Engineer: The surface this binder covers is a patch of strands and loops on an NfeD-like C-terminal domain-containing protein from Mycobacteriales.

The target sequence is MEDPVLGSTGKLTSPIRGAGMLGEVLVAIRGGTELYIARSTEPLDAGTTVLVVTVHPGRIVDVVPWIPLDLGPGGDISK

The starting design, a 94-residue minibinder, is SETRRDLREARALMRRDPDAARVIRLTLAAFRRQARGRAREEGVSPEEVRRRFRRALREYRRDLREAPAEDRTYRRLLRHEIPALKVLLAELDA

Predicted complex (target, then binder):
């Protein structure tokens, strides 16, 4: 069983104001959540769902916005 | 078929843009985990899973066409999720 932060999803708890700026993300791992320092190449608002695409030392991750597939019967694909 | 054409288009994009390809592969892995969990735990038939993913691809393509140019974050997001869905659908059809 692997447990990489890489490829995990999460939600920003504070905004990232742009490249070079830091925010905070709660990442869903091991049935719980863990707080990481988040970086992104573009501005992202708090509450944005994100995918971890790079892991750095010091609990720092690079993230991109992500829409999970909502495969419910109503076809409610998040916009 | 359309699925095979879509797969070729996704692969061509990934060859031309390695940074995007890395993100697309991570996105695909996340979608695979969702698909496996839903099919196994909810008893949704493979045909229904494919139908829901095809609907998602159609809706995302429409969103990409119609999203304002100023919405760069959403458009960039869709540029990763659409190719990942194309690959996923080809895998489900195999």
């Amino acid at each position: 069983m692997e447990d990489p932060v890489l490829g995990s999803t999460g939600k920003l708890t504070s905004p990232i104001r742009g490249a070079g700026m830091l925010g905070e993300v709660l990442v869903a791992i091991r049935g719980g959540t863990e707080l990481y320092i988040a970086r992104s190449t573009e501005p992202l608002d708090a509450g944005t769902t994100v995918l971890v695409v790079t892991v750095h030392p010091g609990r720092i991750v690079d993230v991109v916005p992500w829409i999970p597939l909502d495969l419910g019967p109503g076809g409610d694909i998040s916009k | 078929s359309e699925t095979r054409r879509d797969l070729r288009e996704a692969r061509a994009l990934m060859r031309r843009d390695p940074d995007a390809a890395r993100v697309i592969r991570l996105t695909l892995a996340a979608f695979r985990r969702q698909a496996r969990g839903r099919a196994r735990e909810e008893g949704v038939s493979p045909e229904e899973v494919r139908r829901r993913f095809r609907r998602a691809l159609r809706e995302y393509r429409r969103d990409l066409r119609e999203a304002p140019a100023e919405d760069r974050t959403y458009r960039r997001l869709l540029r990763h999720e659409i190719p990942a869905l194309k690959v996923l659908l080809a895998e489900l059809d195999a």

How do they meet?

Analyst: Binder helix 2 lies against target L6, G7 and V53, and joins helices 3 and 4 around a largely hydrophobic stretch of the target from P65 to L71. All structures and binding effects here are computed predictions, not experimental measurements. Each variant is compared with the reference, the best design so far.

Engineer: What about Q to R at position 34 with Y to L at position 60? Both original residues touch target L69, and the glutamine hydrogen-bonds to its backbone.

Analyst: Predicted stability hardly changes, so the start remains the reference. Binder R34 shifts to target L71, while L60 still touches L69. New contacts elsewhere, including a hydrogen bond from binder R55 to the target D70 backbone, may offset the lost bond.

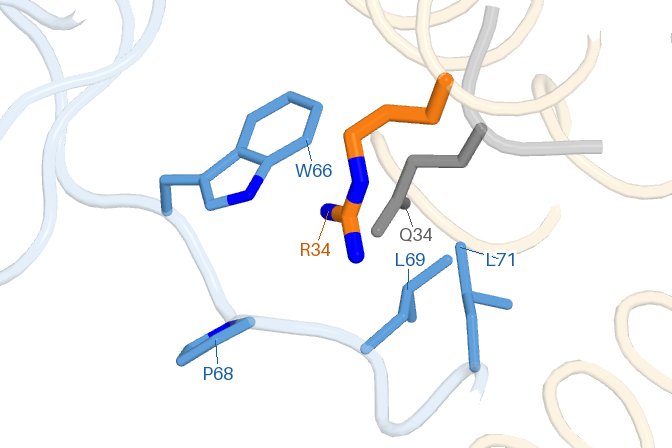
Q to R at position 34, with the old side chain gray, the new one orange, and target W66, P68, L69 and L71 blue. Here and below, any dashes link polar atoms that lie close in one sampled model; the text goes by what most predictions agree on, which may be fewer bonds.

Engineer: Binder E81 rests against target I67 and hydrogen-bonds to its backbone. What does E to K at position 81 do?

Analyst: It is predicted to destabilize the complex severely. The lysine cannot be placed reliably, but glutamate probably accepts a bond from a backbone NH, which lysine's side chain cannot do.

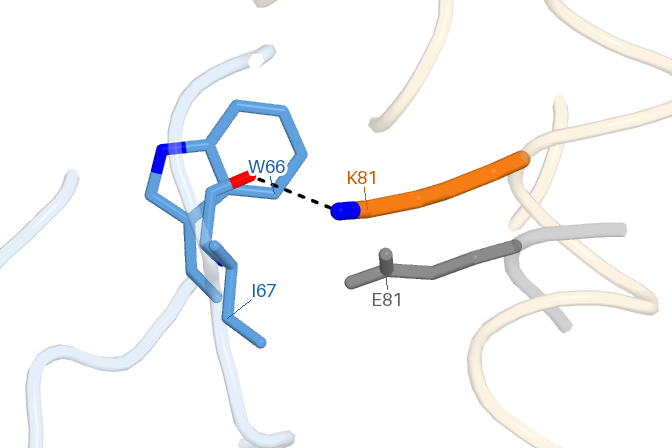
E to K at position 81, beside target W66 and I67.

Engineer: And E to W at position 81, replacing that same I67 contact?

Analyst: This is predicted to destabilize the complex too, though less. Tryptophan's placement is uncertain; its bulk apparently cannot replace a hydrogen-bond acceptor.

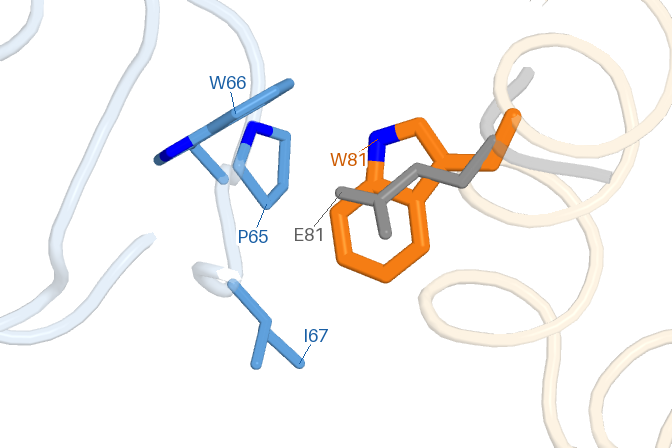
E to W at position 81, near target P65, W66 and I67.

Engineer: Binder R38 leans on target L71. What about R to E at position 38?

Analyst: The prediction is essentially unchanged, and the reference stays. Glutamate also touches L71, suggesting that this contact uses the side chain's carbons more than its charge.

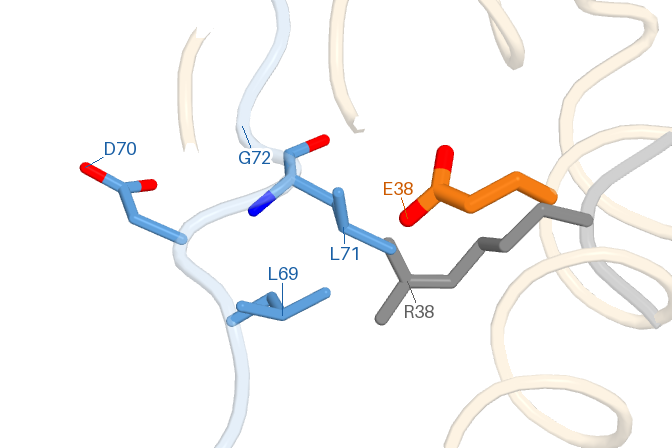
R to E at position 38, with target L69 through G72.

Engineer: L to T at position 77 replaces a leucine touching target P65, W66 and I67. How does it fare?

Analyst: It is predicted to stabilize the complex and becomes the reference. Threonine keeps W66 and I67 but releases P65, while binder R52 gains target P73. A smaller side chain may let the target loop settle more comfortably.

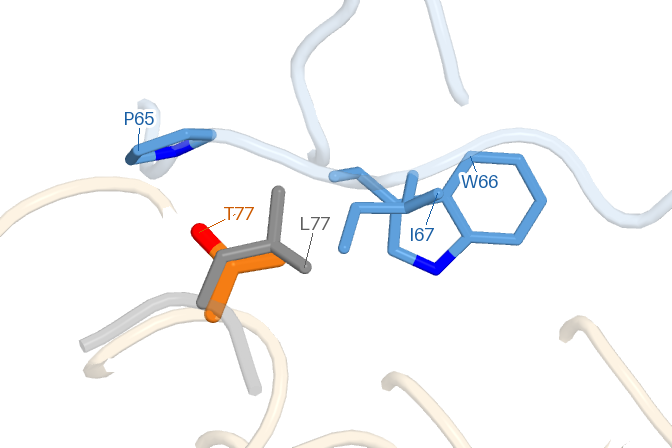
L to T at position 77, against target P65, W66 and I67.

Engineer: Binder R52 now touches target L71 and P73 and bonds to the L71 backbone. What follows from R to W at position 52?

Analyst: Little change is predicted, so arginine stays. Tryptophan touches only target G72. Binder R38 and F53 leave L71, but R38 gains a salt bridge to target D70, which may compensate.

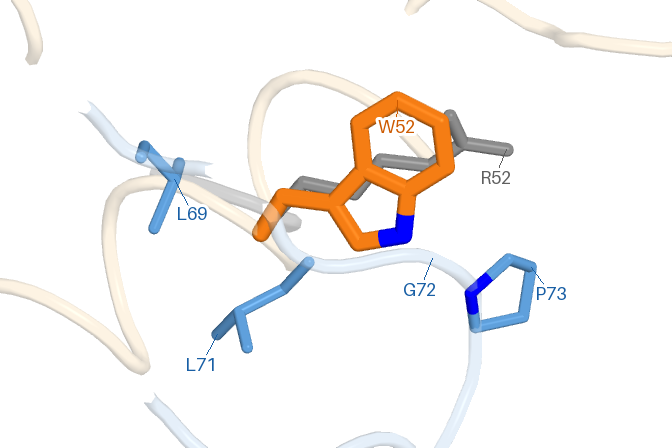
R to W at position 52, near target L71, G72 and P73.

Engineer: And A to R at position 56, where alanine just grazes target L69?

Analyst: The complex is predicted to be about as stable, and alanine remains. Arginine bonds to the target D70 backbone, perhaps gaining only enough to pay for immobilizing a flexible side chain.

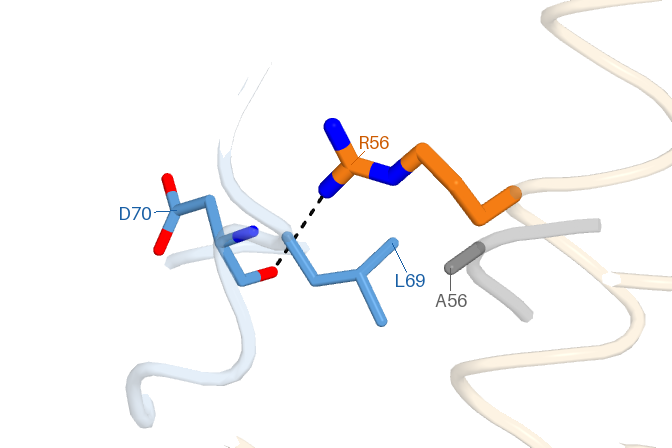
A to R at position 56, beside target L69 and D70.

Engineer: Binder L26 sits against target L6 and V53. What about L to K at position 26?

Analyst: That substitution is predicted to destabilize the complex greatly. No reliable placement emerges, though burying a charge against these hydrophobic residues is a likely cost.

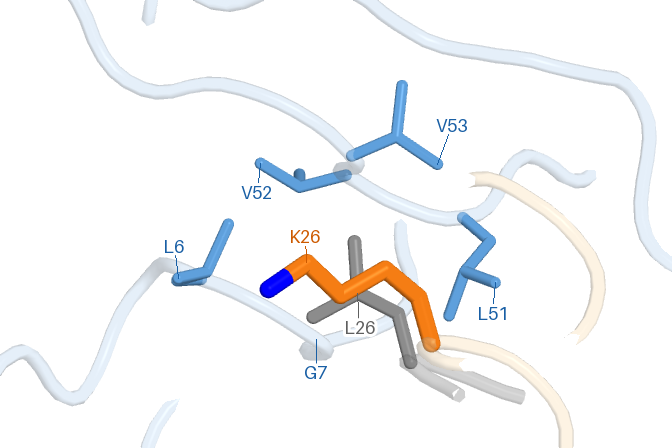
L to K at position 26, facing target L6, L51 and V53.

Engineer: Take R to L at position 22 with F to M at position 31. The arginine hydrogen-bonds to target T54 and the V53 backbone; the phenylalanine touches target W66 and L69.

Analyst: Together they leave predicted stability about level and are not kept. Leucine only brushes V53, and methionine retains just L69. The contacts do not explain why these losses are tolerated.

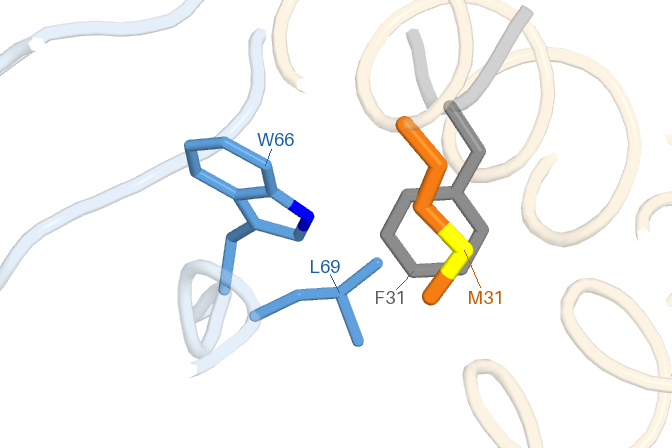
F to M at position 31, with target W66 and L69.

Engineer: What about Y to M at position 74, whose ring lies on target I67?

Analyst: There is no appreciable predicted effect, and tyrosine stays. Methionine scarcely reaches I67, so that contact seems dispensable here.

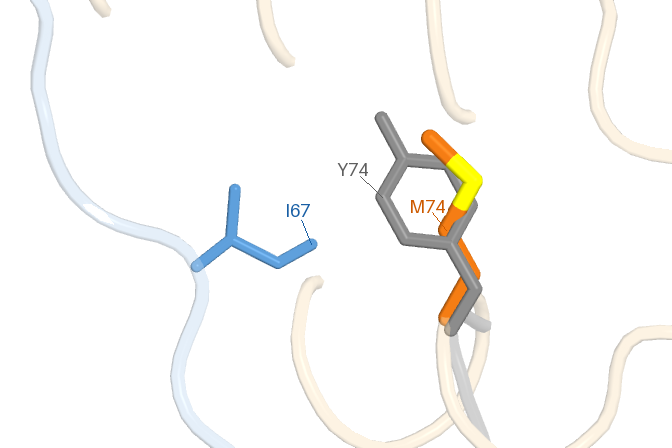
Y to M at position 74, beside target I67.

Engineer: Back at the glutamate that bonds to target I67, how does E to P at position 81 fare?

Analyst: Proline is predicted to destabilize the complex. It makes no lasting target contact, and binder T73 loses target P65. The missing bond probably matters, and proline may also disturb helix 4.

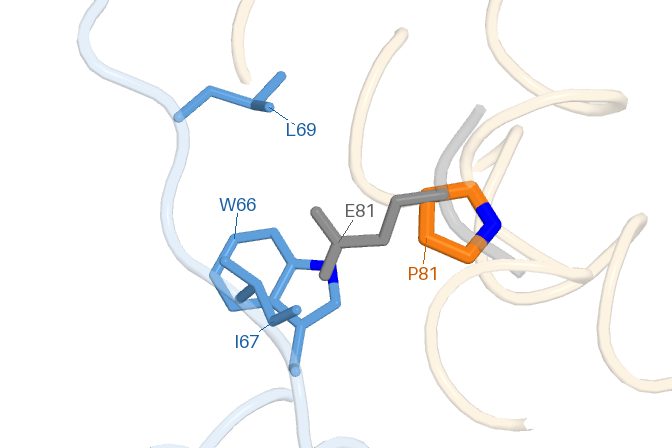
E to P at position 81, near target W66, I67 and L69.

Engineer: Binder A30 touches target W66. What does A to V at position 30 do?

Analyst: Valine is predicted to stabilize the complex, and it joins T77 in the reference. It touches target T9 as well as W66, while binder Y60 gains a bond to the target P68 backbone. The extra methyl groups plausibly fill spare room beside the tryptophan.

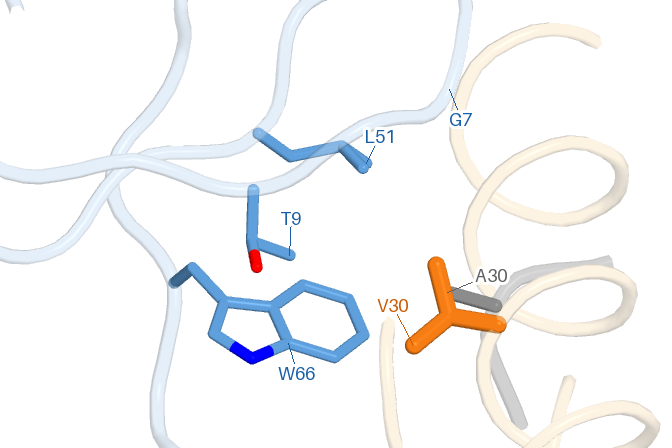
A to V at position 30, among target G7, T9, L51 and W66.

Engineer: And R to K at position 52? Here arginine lies along target L71, G72 and P73, bonding to the L71 backbone.

Analyst: Although it preserves charge, this is predicted to destabilize the complex. Lysine keeps only the L71 interactions, and binder R55 loses its bonds to the target D70 and G72 backbone. Since tryptophan is tolerated, a broad, flat group may support this loop better.

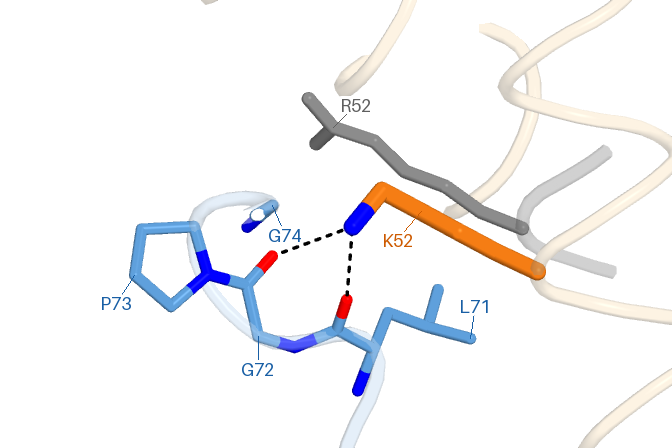
R to K at position 52, alongside target L71 through G74.

Engineer: Binder L85 meets target L69. What about L to W at position 85?

Analyst: It is predicted to destabilize the complex sharply. Tryptophan still reaches L69, but binder V30, F31 and Q34 lose target T9, L69 and L71, respectively. The large ring may crowd helix 2 away from its partners.

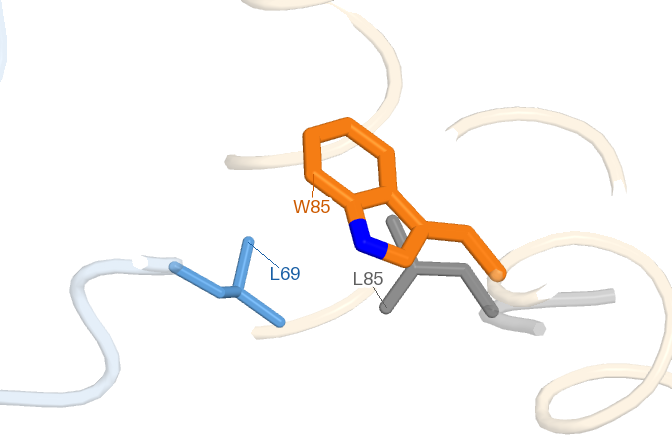
L to W at position 85, against target L69.

Engineer: How about L to M at position 26, again replacing the leucine on target L6 and V53?

Analyst: This variant is predicted to destabilize the complex. Methionine keeps both partners, although binder V30 loses target T9. Hydrophobicity alone seems insufficient; shape or flexibility may also count.

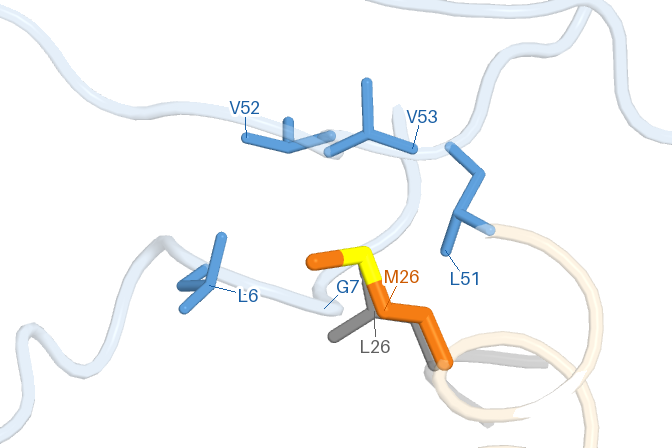
L to M at position 26, facing target L6, L51 and V53.

Engineer: Binder E81 now touches target W66 as well as I67, keeping its backbone bond. What about E to A at position 81?

Analyst: Alanine is predicted to destabilize the complex strongly. It holds no persistent contact, and binder V30, Y60 and L78 each lose an interaction. The glutamate probably positions the target loop for its neighbors.

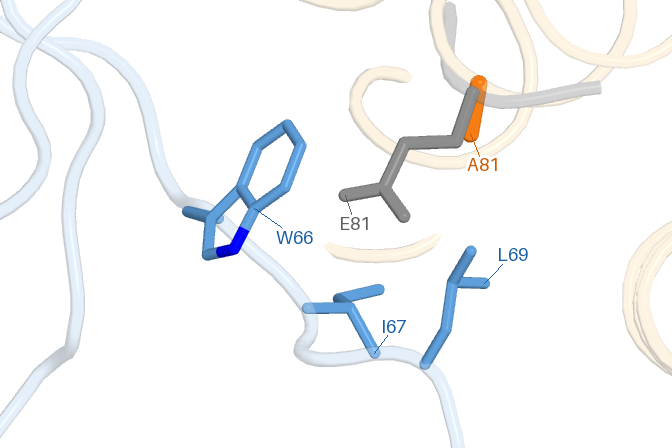
E to A at position 81, near target W66, I67 and L69.

Engineer: Consider Y to V at position 74 with T to L at position 77. Both current residues touch target I67, and threonine also meets W66.

Analyst: The pair is predicted to destabilize the complex by a wide margin. Valine hardly reaches I67, leucine regains target P65, and binder T73 loses target E42. Binder E59 also approaches the like-charged target D70. Leucine's return plausibly contributes, but the two effects cannot be separated.

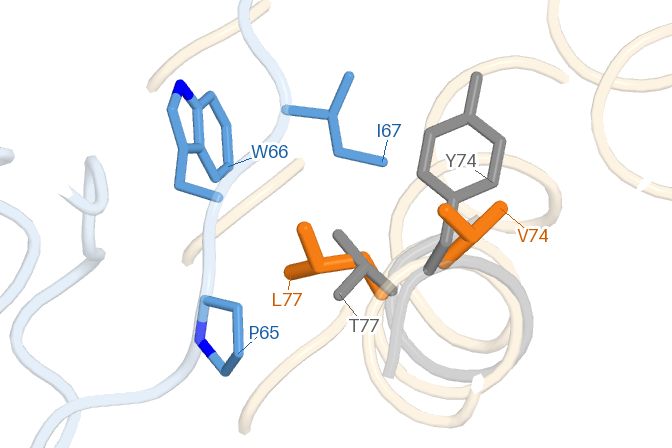
Y to V at position 74 and T to L at position 77, with target P65, W66 and I67.

Engineer: What about R to S at position 76 with T to V at position 77? Arginine forms a salt bridge with target E42, while threonine rests on target W66 and I67.

Analyst: These are predicted to destabilize the complex. Serine loses the bridge, valine adds target P65, and binder Y60 loses its bond to target P68. Either the lost charge pair or the missing threonine hydroxyl could be responsible.

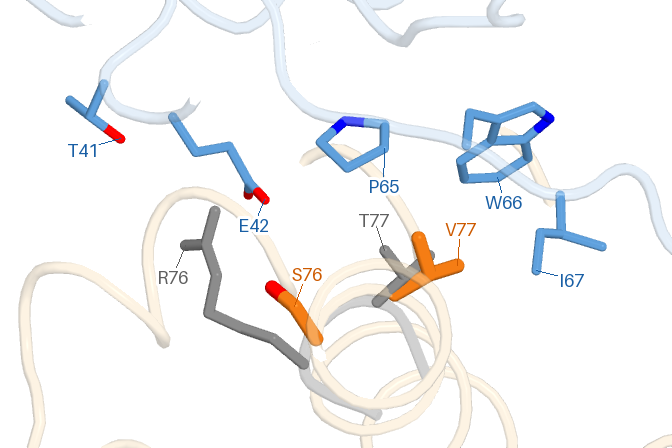
R to S at position 76 and T to V at position 77, with target E42, P65, W66 and I67.

Engineer: And L to V at position 26 with Y to H at position 60? Leucine touches target L6 and V53; tyrosine touches target I67 and L69 and bonds to the backbone at I67 and P68.

Analyst: The combination is predicted to stabilize the complex and becomes the reference. Valine trades L6 for target L51 and keeps V53, while histidine retains only L69. Binder V23 gains target V64, A56 gains L69, and V30 trades T9 for G7. A shorter side chain may seat helix 2 closer to the strands, but neither substitution can be credited alone.

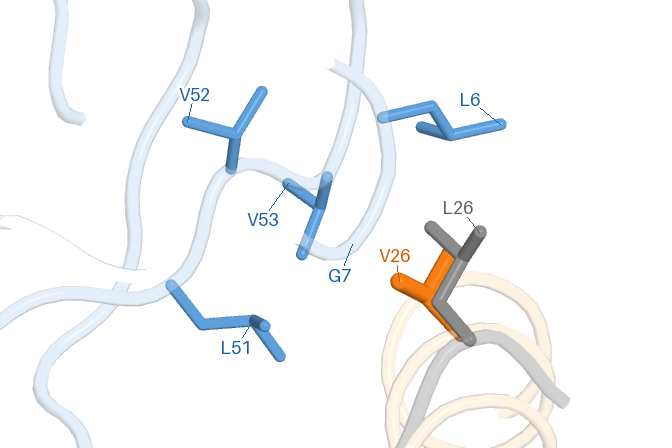
L to V at position 26, among target L6, G7, L51 and V53.

Engineer: Which design is best overall?

Analyst: The one carrying V26, V30, H60 and T77, which together are predicted to stabilize the complex greatly relative to the start.

Its sequence is SETRRDLREARALMRRDPDAARVIRVTLAVFRRQARGRAREEGVSPEEVRRRFRRALREHRRDLREAPAEDRTYRRTLRHEIPALKVLLAELDA

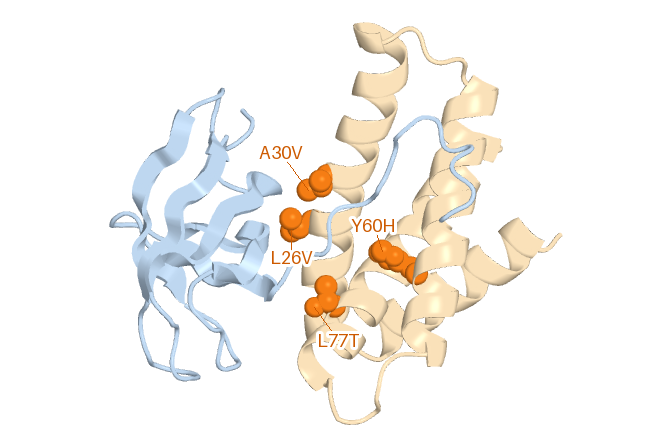
The final complex, with the target pale blue, the binder pale orange, and side chains that differ from the start as orange spheres.

Engineer: What does this target want from a binder?

Analyst: The predictions favor nonpolar packing around target W66, I67, L69 and L71, combined with hydrogen bonds to that loop's backbone. The clearest preference is glutamate at binder position 81, where lysine, tryptophan, proline and alanine all fall short. They also favor compact side chains: valine at 30, threonine at 77, and valine at 26 when paired with histidine at 60. Arginine suits 52, with tryptophan tolerated, and the salt bridge from 76 to target E42 may be worth keeping.

Binder positions 38 and 56 look more permissive. The substitutions to avoid, by these predictions, include lysine or methionine at 26, lysine at 52, leucine at 77 and tryptophan at 85.